Engineer: How does a binder grip a helical surface where oily and aromatic side chains sit among acids and bases? Covering the former can mean stripping water from the latter. That is the problem at this site on an HTH araC/xylS-type domain-containing protein from the Pseudomonas aeruginosa group.

The target sequence is MARFHSLFLAETGQTPMDYARSRRLHQAHELLLESSLAVGEIAARVGYASQSAFTAALVREFGVTPRQLRRESRDKTG

The starting nanobody, numbered sequentially, is EVQLVESGGGVVQPGGSLRLSCVASRIISSIEYMAWYRQTPGNQRDWLATILGSGSTYYADSVKGRFTVSRDNAKNTVYLQMNSLRPEDTALYYCRDLRGNYWGQGTLVTVSS

Computed backbone of the complex, before any changes:
Amino acid sequence: MARFHSLFLAETGQTPMDYARSRRLHQAHELLLESSLAVGEIAARVGYASQSAFTAALVREFGVTPRQLRRESRDKTG
Amino acid sequence: EVQLVESGGGVVQPGGSLRLSCVASRIISSIEYMAWYRQTPGNQRDWLATILGSGSTYYADSVKGRFTVSRDNAKNTVYLQMNSLRPEDTALYYCRDLRGNYWGQGTLVTVSS
Repeated sequence: MARFHSLFLAETGQTPMDYARSRRLHQAHELLLESSLAVGEIAARVGYASQSAFTAALVREFGVTPRQLRRESRDKTG
Repeated sequence: EVQLVESGGGVVQPGGSLRLSCVASRIISSIEYMAWYRQTPGNQRDWLATILGSGSTYYADSVKGRFTVSRDNAKNTVYLQMNSLRPEDTALYYCRDLRGNYWGQGTLVTVSS
């Protein structure tokens, strides 16, 4: 497990767990942009127990909150 | 075909400056949601800065006040201006298209006397 994690990190820049989390967060990013689902519903769908945990993870990964991202998309499309 | 190409990395002394460039290919139709990351050996990539379509910018605490992200839409290019560089800024720097989830190949920055 440790050797696999070290090799995976060297090849991808992420641990296997962080890679899976990053994929789920990218899926959530797409749902935020392409749907009207509530933020809490998106959080649950991508595996977060709370909206606040989801928001923190999104900010850590992309530097933006769900509301910031939706506001930017809505304003651009007018 | 390569989607994002970083450049501008190099060796610089502490306190110095570098400007990194990230040129997006025509496959990437928009550079509206772009971000910079860096990676040191044995660690995962750390988020540094994001620029949104409105021009709003966001920074990690570790680089706030020293790094500035900007965009030139005519050149399909995003920049990272890095000032007051420190040895701990030594890393491979990546840009990322957040919408399409594309990464560049990285450009190496070494801060050493």

Analyst: The structures and binding effects here, however plausible, are computed rather than measured. Each design is compared with the parent sequence, the best so far.

Engineer: True or false: Arg96Pro with Asn101Ser would boost the nanobody's predicted affinity.

Analyst: False; it falls sharply. In CDR3, Arg96 forms a salt bridge with target Glu61, and Asn101 rests against target His26. The mutant has no reliable placement. Proline may distort the loop's base, but the two effects cannot be separated.

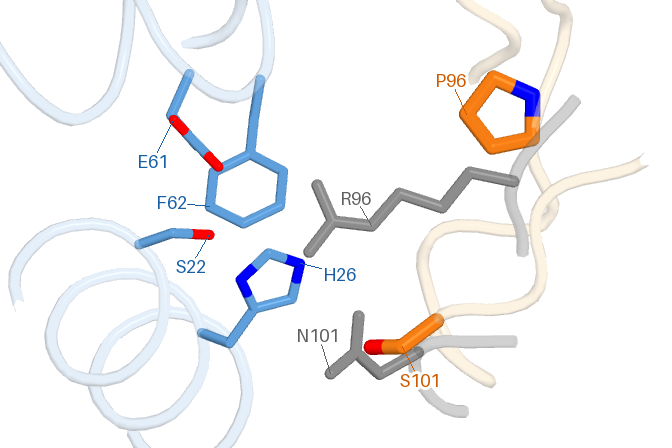
Arg96Pro and Asn101Ser near target Ser22, His26, Glu61 and Phe62, with old side chains gray, new ones orange and target residues blue. Throughout, dashed lines are the polar contacts of just the one model drawn; the text follows the consensus of the predictions, so the two can differ.

Engineer: What's the binding outcome of Leu52Pro with Leu98Phe?

Analyst: A large predicted reduction. Leu52 in CDR2 lies against target Glu72, and Leu98 in CDR3 against target Phe62. No convincing complex emerges; proline could bend CDR2, or phenylalanine could crowd its neighbours.

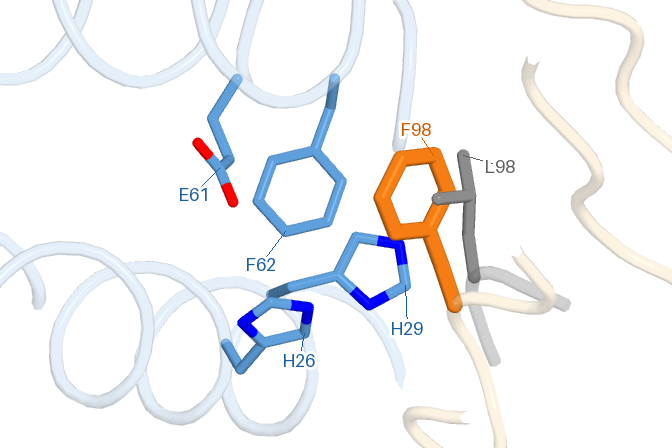
Leu98Phe beside target His26, His29, Glu61 and Phe62.

Engineer: Any binding penalty from Glu32Gln with Gly53Asp?

Analyst: None predicted, and no bonus either. CDR1 gives up Glu32's salt bridge to target Lys76, while Asp53 in CDR2 picks one up, perhaps compensating. The binder shifts, and its Ser54 loses a backbone hydrogen bond to target Glu72.

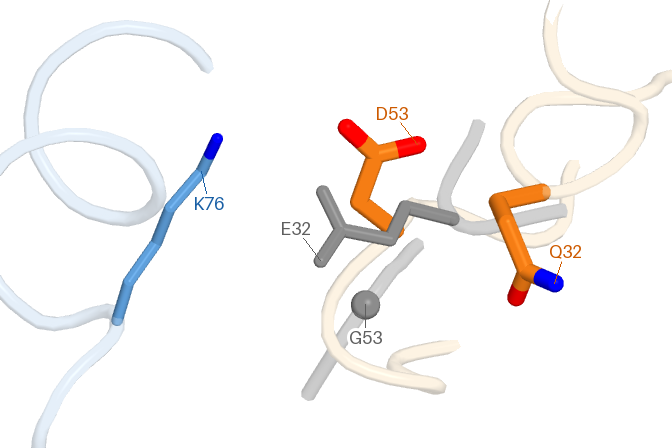
Gly53Asp and Glu32Gln with target Lys76.

Engineer: Does Tyr33Phe with Leu52Gln do anything to binding?

Analyst: Yes, it weakens predicted binding. Tyr33 in CDR1 nestles against target Leu33 and Leu69, and binder Leu52 against target Glu72. The mutant's position is uncertain, so either the missing hydroxyl or the polar replacement for leucine could be responsible.

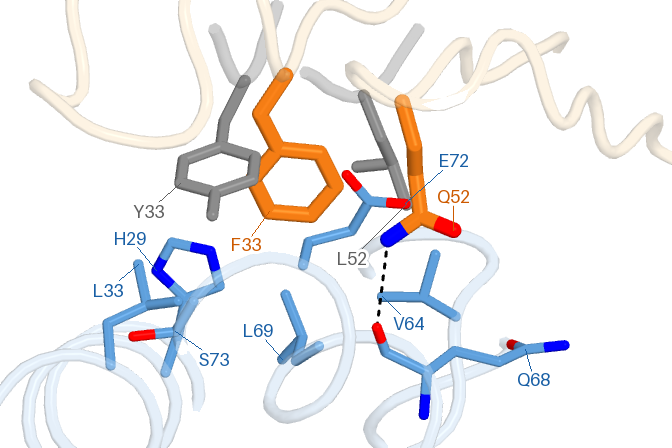
Tyr33Phe and Leu52Gln among target Leu33, Leu69 and Glu72.

Engineer: Suppose Arg99Lys and Gly100Asp were present. Would this become a poorer binder?

Analyst: No, it is predicted to be about as good. Binder residue 99 hydrogen-bonds to target His26 through its backbone, which lysine preserves. Asp100, like the glycine, only grazes that histidine. The parent sequence is still the starting nanobody.

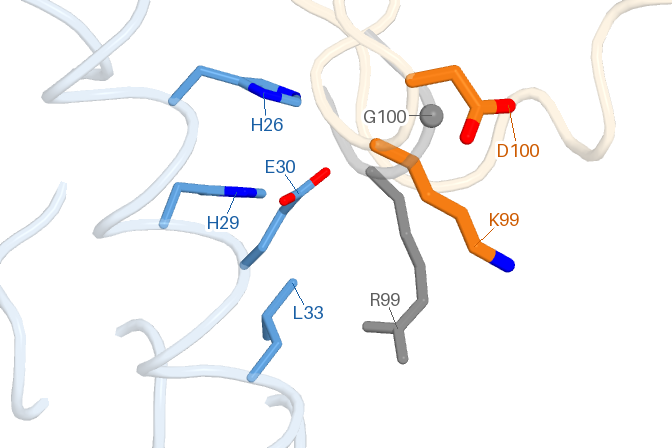
Arg99Lys and Gly100Asp near target His26, His29 and Glu30.

Engineer: Might the Arg96Gly, Arg99Tyr variant be expected to bind more poorly?

Analyst: Yes, much poorer binding is expected. The mutations remove the salt bridge to target Glu61 and put a ring on the residue whose backbone holds target His26. Without a dependable structure, neither can be singled out.

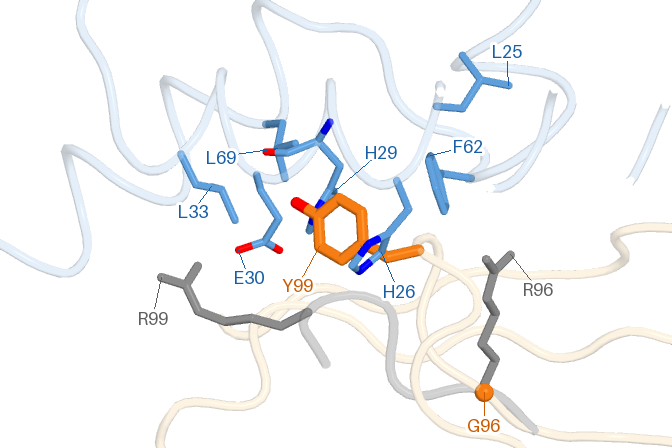
Arg99Tyr and Arg96Gly overlaid on the parent's pose, near target His26, His29 and Phe62.

Engineer: True or false: Thr50Phe with Ser54Glu would raise predicted affinity.

Analyst: False; it drops steeply. In CDR2, Thr50 hydrogen-bonds to the backbone of target Phe62, and Ser54 to target Glu72. The mutant finds no clear placement. Phenylalanine cannot replace threonine's hydroxyl, and glutamate may repel Glu72.

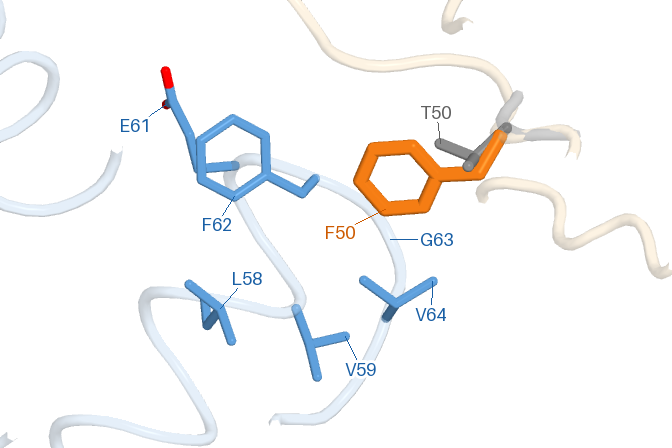
Thr50Phe overlaid on the parent's pose, beside target Glu61, Phe62, Gly63 and Val64.

Engineer: What does Gly53Tyr with Ser56Lys do to binding?

Analyst: No meaningful shift is predicted. Lys56 turns a faint CDR2 contact with target Glu72 into a salt bridge, while Tyr53 merely brushes target Ser73. The binder moves, losing Glu32's bridge to target Lys76 and Ser54's backbone bond to Glu72, which may cancel the gain.

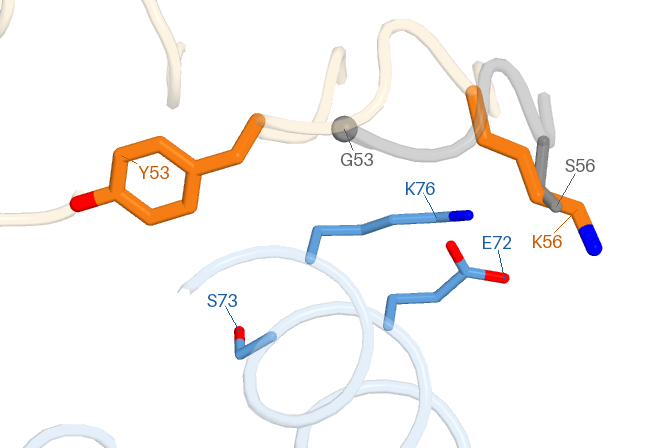
Gly53Tyr and Ser56Lys with target Glu72, Ser73 and Lys76.

Engineer: Any penalty from Tyr33Arg with Tyr58Ala?

Analyst: None; the prediction is a bonus, and this becomes the parent sequence. Arg33 keeps contact with target Leu33 but not Leu69. In CDR2, Ala58 gives up the tyrosine's contacts with target Val64 and Gln68 and just skims Gly63. These thinner contacts don't explain the gain.

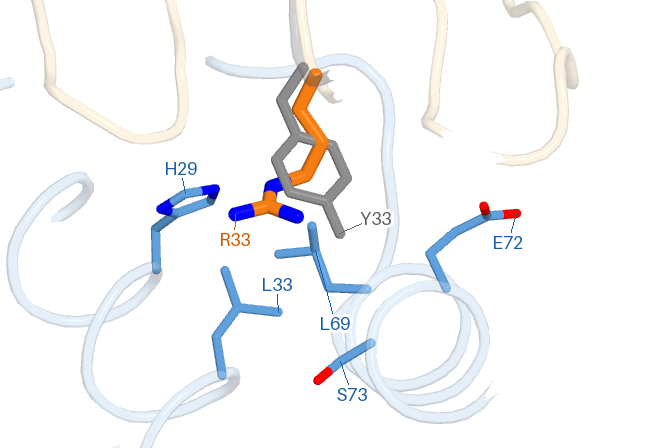
Tyr33Arg near target His29, Leu33 and Leu69.

Engineer: Does Leu98Phe with Arg99Phe affect binding at all?

Analyst: Yes, predicted binding weakens greatly. Binder Leu98 now bonds to target His26 through its backbone as well as touching Phe62, while Arg99 is peripheral. The mutant's placement is unresolved. Leu98Phe again accompanies a loss, suggesting limited room, though it is never tested alone.

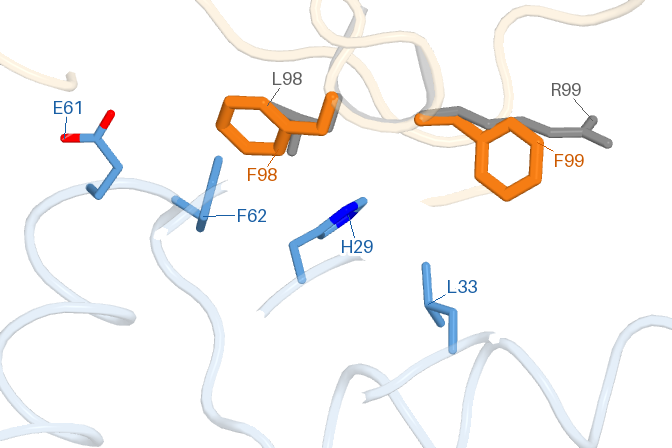
Leu98Phe and Arg99Phe overlaid on the parent's pose, near target His29, Leu33 and Phe62.

Engineer: Suppose it carried Leu98Thr and Gly100Arg. Would it be a poorer binder?

Analyst: Yes, a poorer one in the prediction, with no trustworthy structure. Threonine, shorter and more polar than leucine, may cover target Phe62 less well. Arginine also adds bulk and charge where glycine scarcely meets target His26.

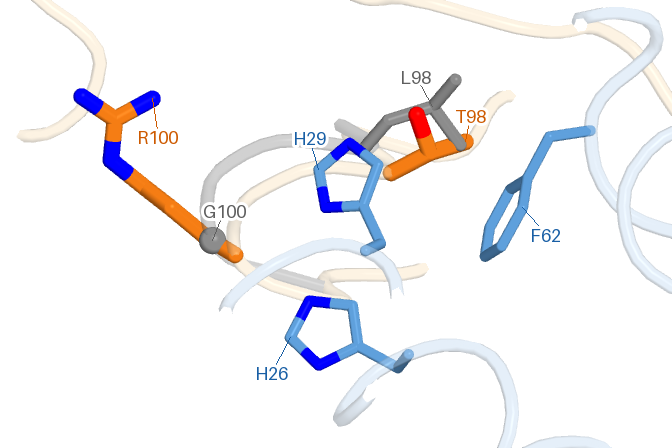
Leu98Thr and Gly100Arg overlaid on the parent's pose, near target His26, His29 and Phe62.

Engineer: Might Arg33Asp with Gly100Tyr be expected to bind more poorly?

Analyst: No; it should bind better, and it becomes the parent sequence. Asp33 trades contact with target Leu33 for a hydrogen bond to His29, a natural partner for a carboxylate. Tyr100 only grazes target His26. The binder also shifts: its Gln44 bonds to target Asp18, Ser54 rearranges against target Glu72, and Leu52 leaves target Val64. The credit cannot be apportioned.

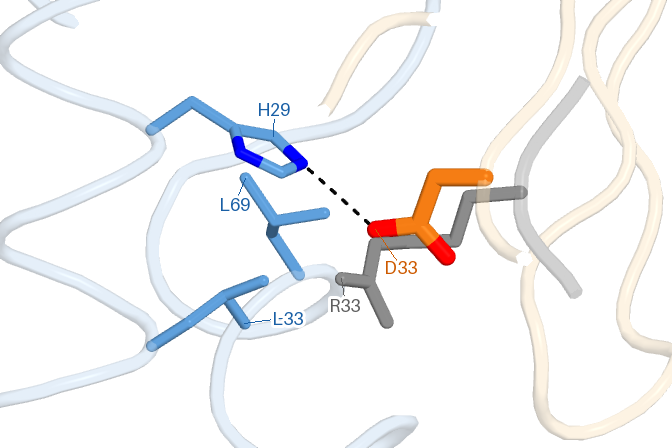
Arg33Asp with target His29, Leu33 and Leu69.

Engineer: True or false: Ser54Asn with Ser56Lys would boost predicted affinity.

Analyst: False; it goes down. Asn54 keeps serine's contacts with target Glu72 and adds a bond between the backbones. Lys56 touches Glu72 but loses serine's hydrogen bond, with no salt bridge this time. The contacts don't clearly account for the decline.

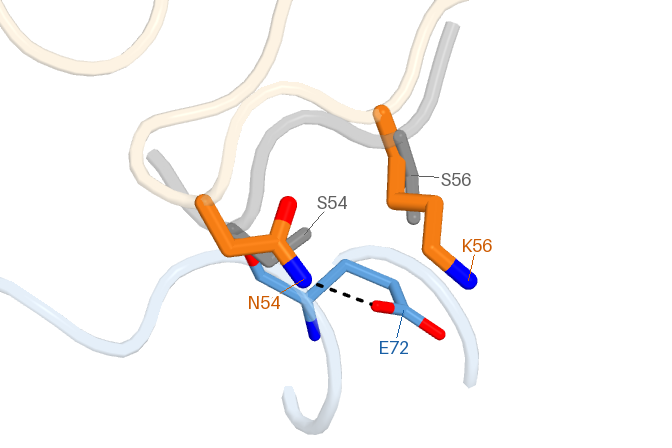
Ser54Asn and Ser56Lys beside target Glu72.

Engineer: What's the outcome of Asp33Thr with Leu98Tyr?

Analyst: A large reduction in predicted binding, and no credible complex. Threonine removes the carboxylate that bonds to target His29, while tyrosine puts a ring where leucine meets target Phe62. Leucine's size and shape may both matter there.

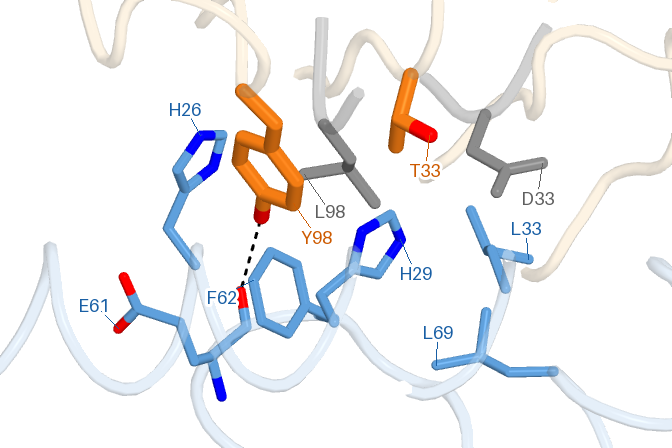
Leu98Tyr and Asp33Thr among target His26, His29, Leu33 and Phe62.

Engineer: Is there a penalty for Leu52Pro with Tyr100Phe?

Analyst: Yes, a heavy predicted penalty, with the placement left uncertain. Binder Tyr100 hardly reaches target His26, so its hydroxyl looks the lesser loss. Proline is the likelier cause, since it replaces the leucine against target Glu72 and constrains CDR2.

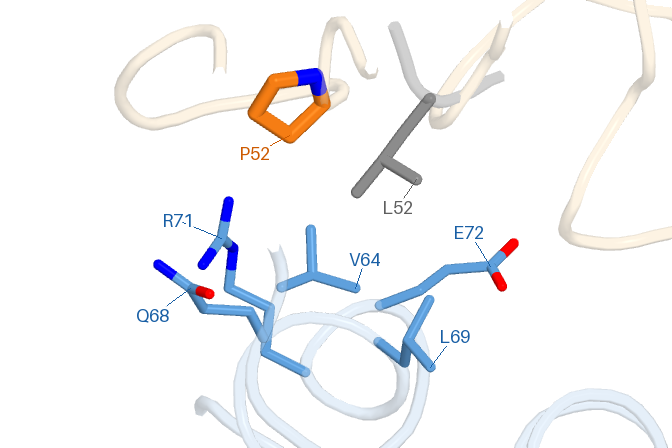
Leu52Pro near target Val64, Gln68, Leu69 and Glu72.

Engineer: Does Ser56Asp with Arg99Pro change binding?

Analyst: Yes, it greatly weakens predicted binding. Ser56 hydrogen-bonds to target Glu72, which aspartate could repel. Arg99 only skirts target His26, His29 and Leu33, but proline could reshape CDR3. No settled structure distinguishes these possibilities.

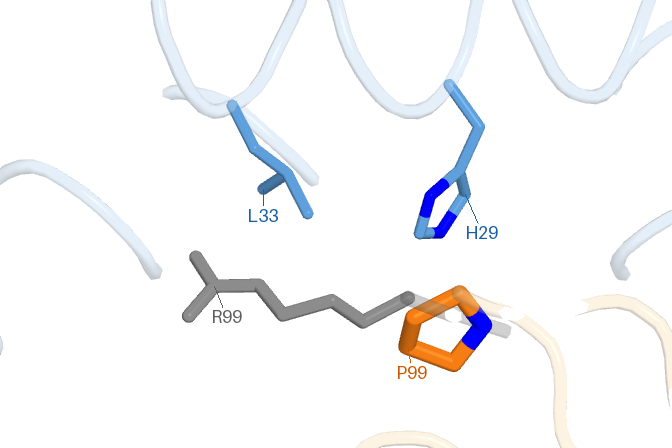
Arg99Pro near target His29 and Leu33.

Engineer: Suppose Ser54Arg and Arg96Gly were present. Would binding be poorer?

Analyst: No, it is predicted to be better, making this the parent sequence. Arg54 reaches further than serine, bonding to the backbone of target Arg71 and lying against Glu72 and Arg74; its own backbone pairs with Glu72's. Binder Ser56 loses its bond to Glu72.

Gly96 abandons arginine's links to target Ser22 and Glu61, but binder Asn101 now engages Tyr19 and Ser22, and the backbone of binder Tyr100 bonds to His26. Glycine may let CDR3 settle differently. Arg96Gly earlier accompanies a steep loss, so its effect seems to depend on context.

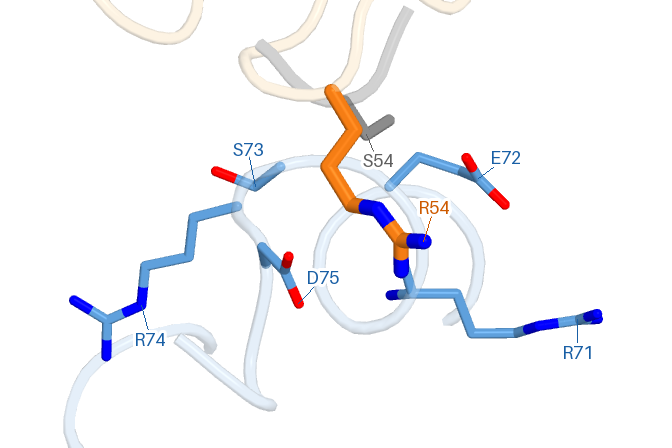
Ser54Arg alongside target Arg71, Glu72, Ser73 and Arg74.

Engineer: Might the Asp33Tyr, Asn101Ile variant bind more poorly?

Analyst: Yes, far poorer binding is expected, with no reliable arrangement. Asp33 now hydrogen-bonds to target His29 and Ser73. Asn101 fits among target Tyr19, Arg23 and His26 and bonds to Ser22. Isoleucine cannot make that side-chain bond, and the original tyrosine may no longer fit at 33.

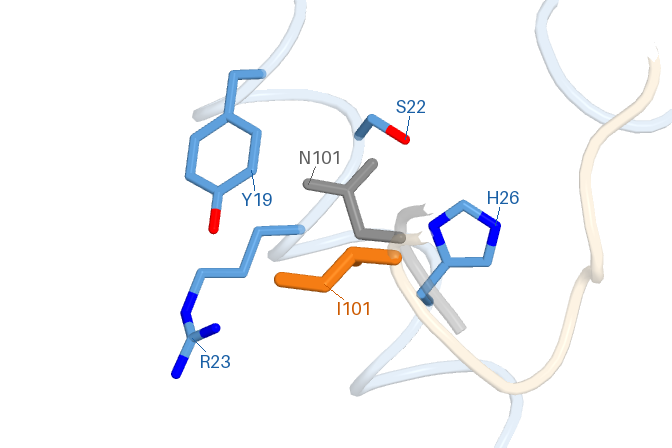
Asn101Ile among target Tyr19, Ser22, Arg23 and His26.

Engineer: True or false: Gly53Asp with Arg99Lys would improve predicted affinity.

Analyst: False; it falls sharply. Asp53 gains a salt bridge to target Arg74 but loses glycine's backbone bond to Ser73, while Lys99 stays peripheral. Binder Asp33 lies less snugly against Ser73, and Asn101 against target Tyr19 and Ser22. Both mutations appear earlier in neutral designs, so the rearranged interface may be less accommodating.

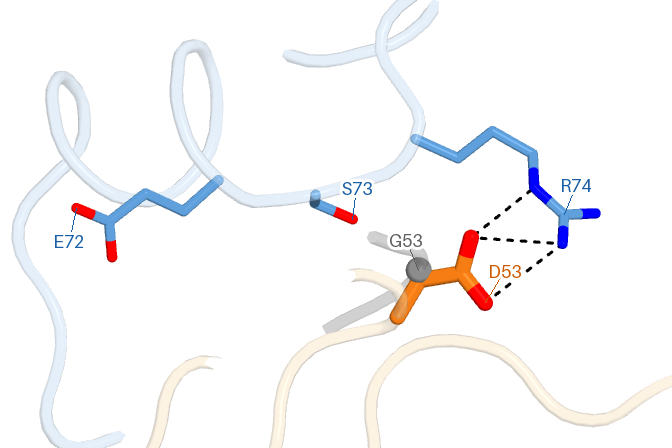
Gly53Asp beside target Glu72, Ser73 and Arg74.

Engineer: Which design is best overall?

Analyst: The one carrying Tyr33Asp, Ser54Arg, Tyr58Ala, Arg96Gly and Gly100Tyr. It is predicted to bind far better than the start, with moderate confidence in its interface.

Its sequence is EVQLVESGGGVVQPGGSLRLSCVASRIISSIEDMAWYRQTPGNQRDWLATILGRGSTAYADSVKGRFTVSRDNAKNTVYLQMNSLRPEDTALYYCGDLRYNYWGQGTLVTVSS

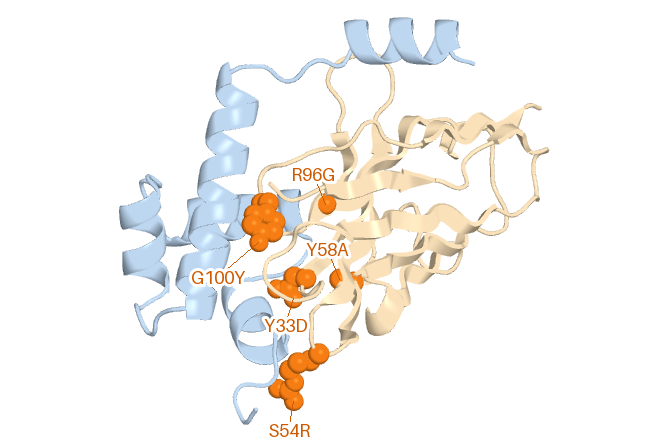
The final complex, with the target pale blue, the binder pale orange and side chains that differ from the start as orange spheres.

Engineer: What does this target want from a binder?

Analyst: The predictions favor hydrogen bonds, many involving backbone, supported by snug nonpolar contacts. Binder Tyr37, Trp47 and Thr50 hold the target's Glu61 to Gly63 stretch with polar groups and a broad ring. Target Arg71 to Arg74 suits leucine at binder position 52, glycine at 53 and a long hydrogen-bond donor, arginine, at 54. Aspartate at 33 links target His29 and Ser73. In CDR3, leucine at 98 covers target Phe62, the backbone at 98 and 100 holds His26, and a small amide at 101 meets Ser22.

Because the mutations come in pairs, individual lessons are tentative. Still, the predictions argue against prolines in these loops, replacing Leu52 or Leu98, rings at 50 or 99, and acids at 54 or 56 facing target Glu72. They give no reason to add a salt bridge at the expense of backbone hydrogen bonds.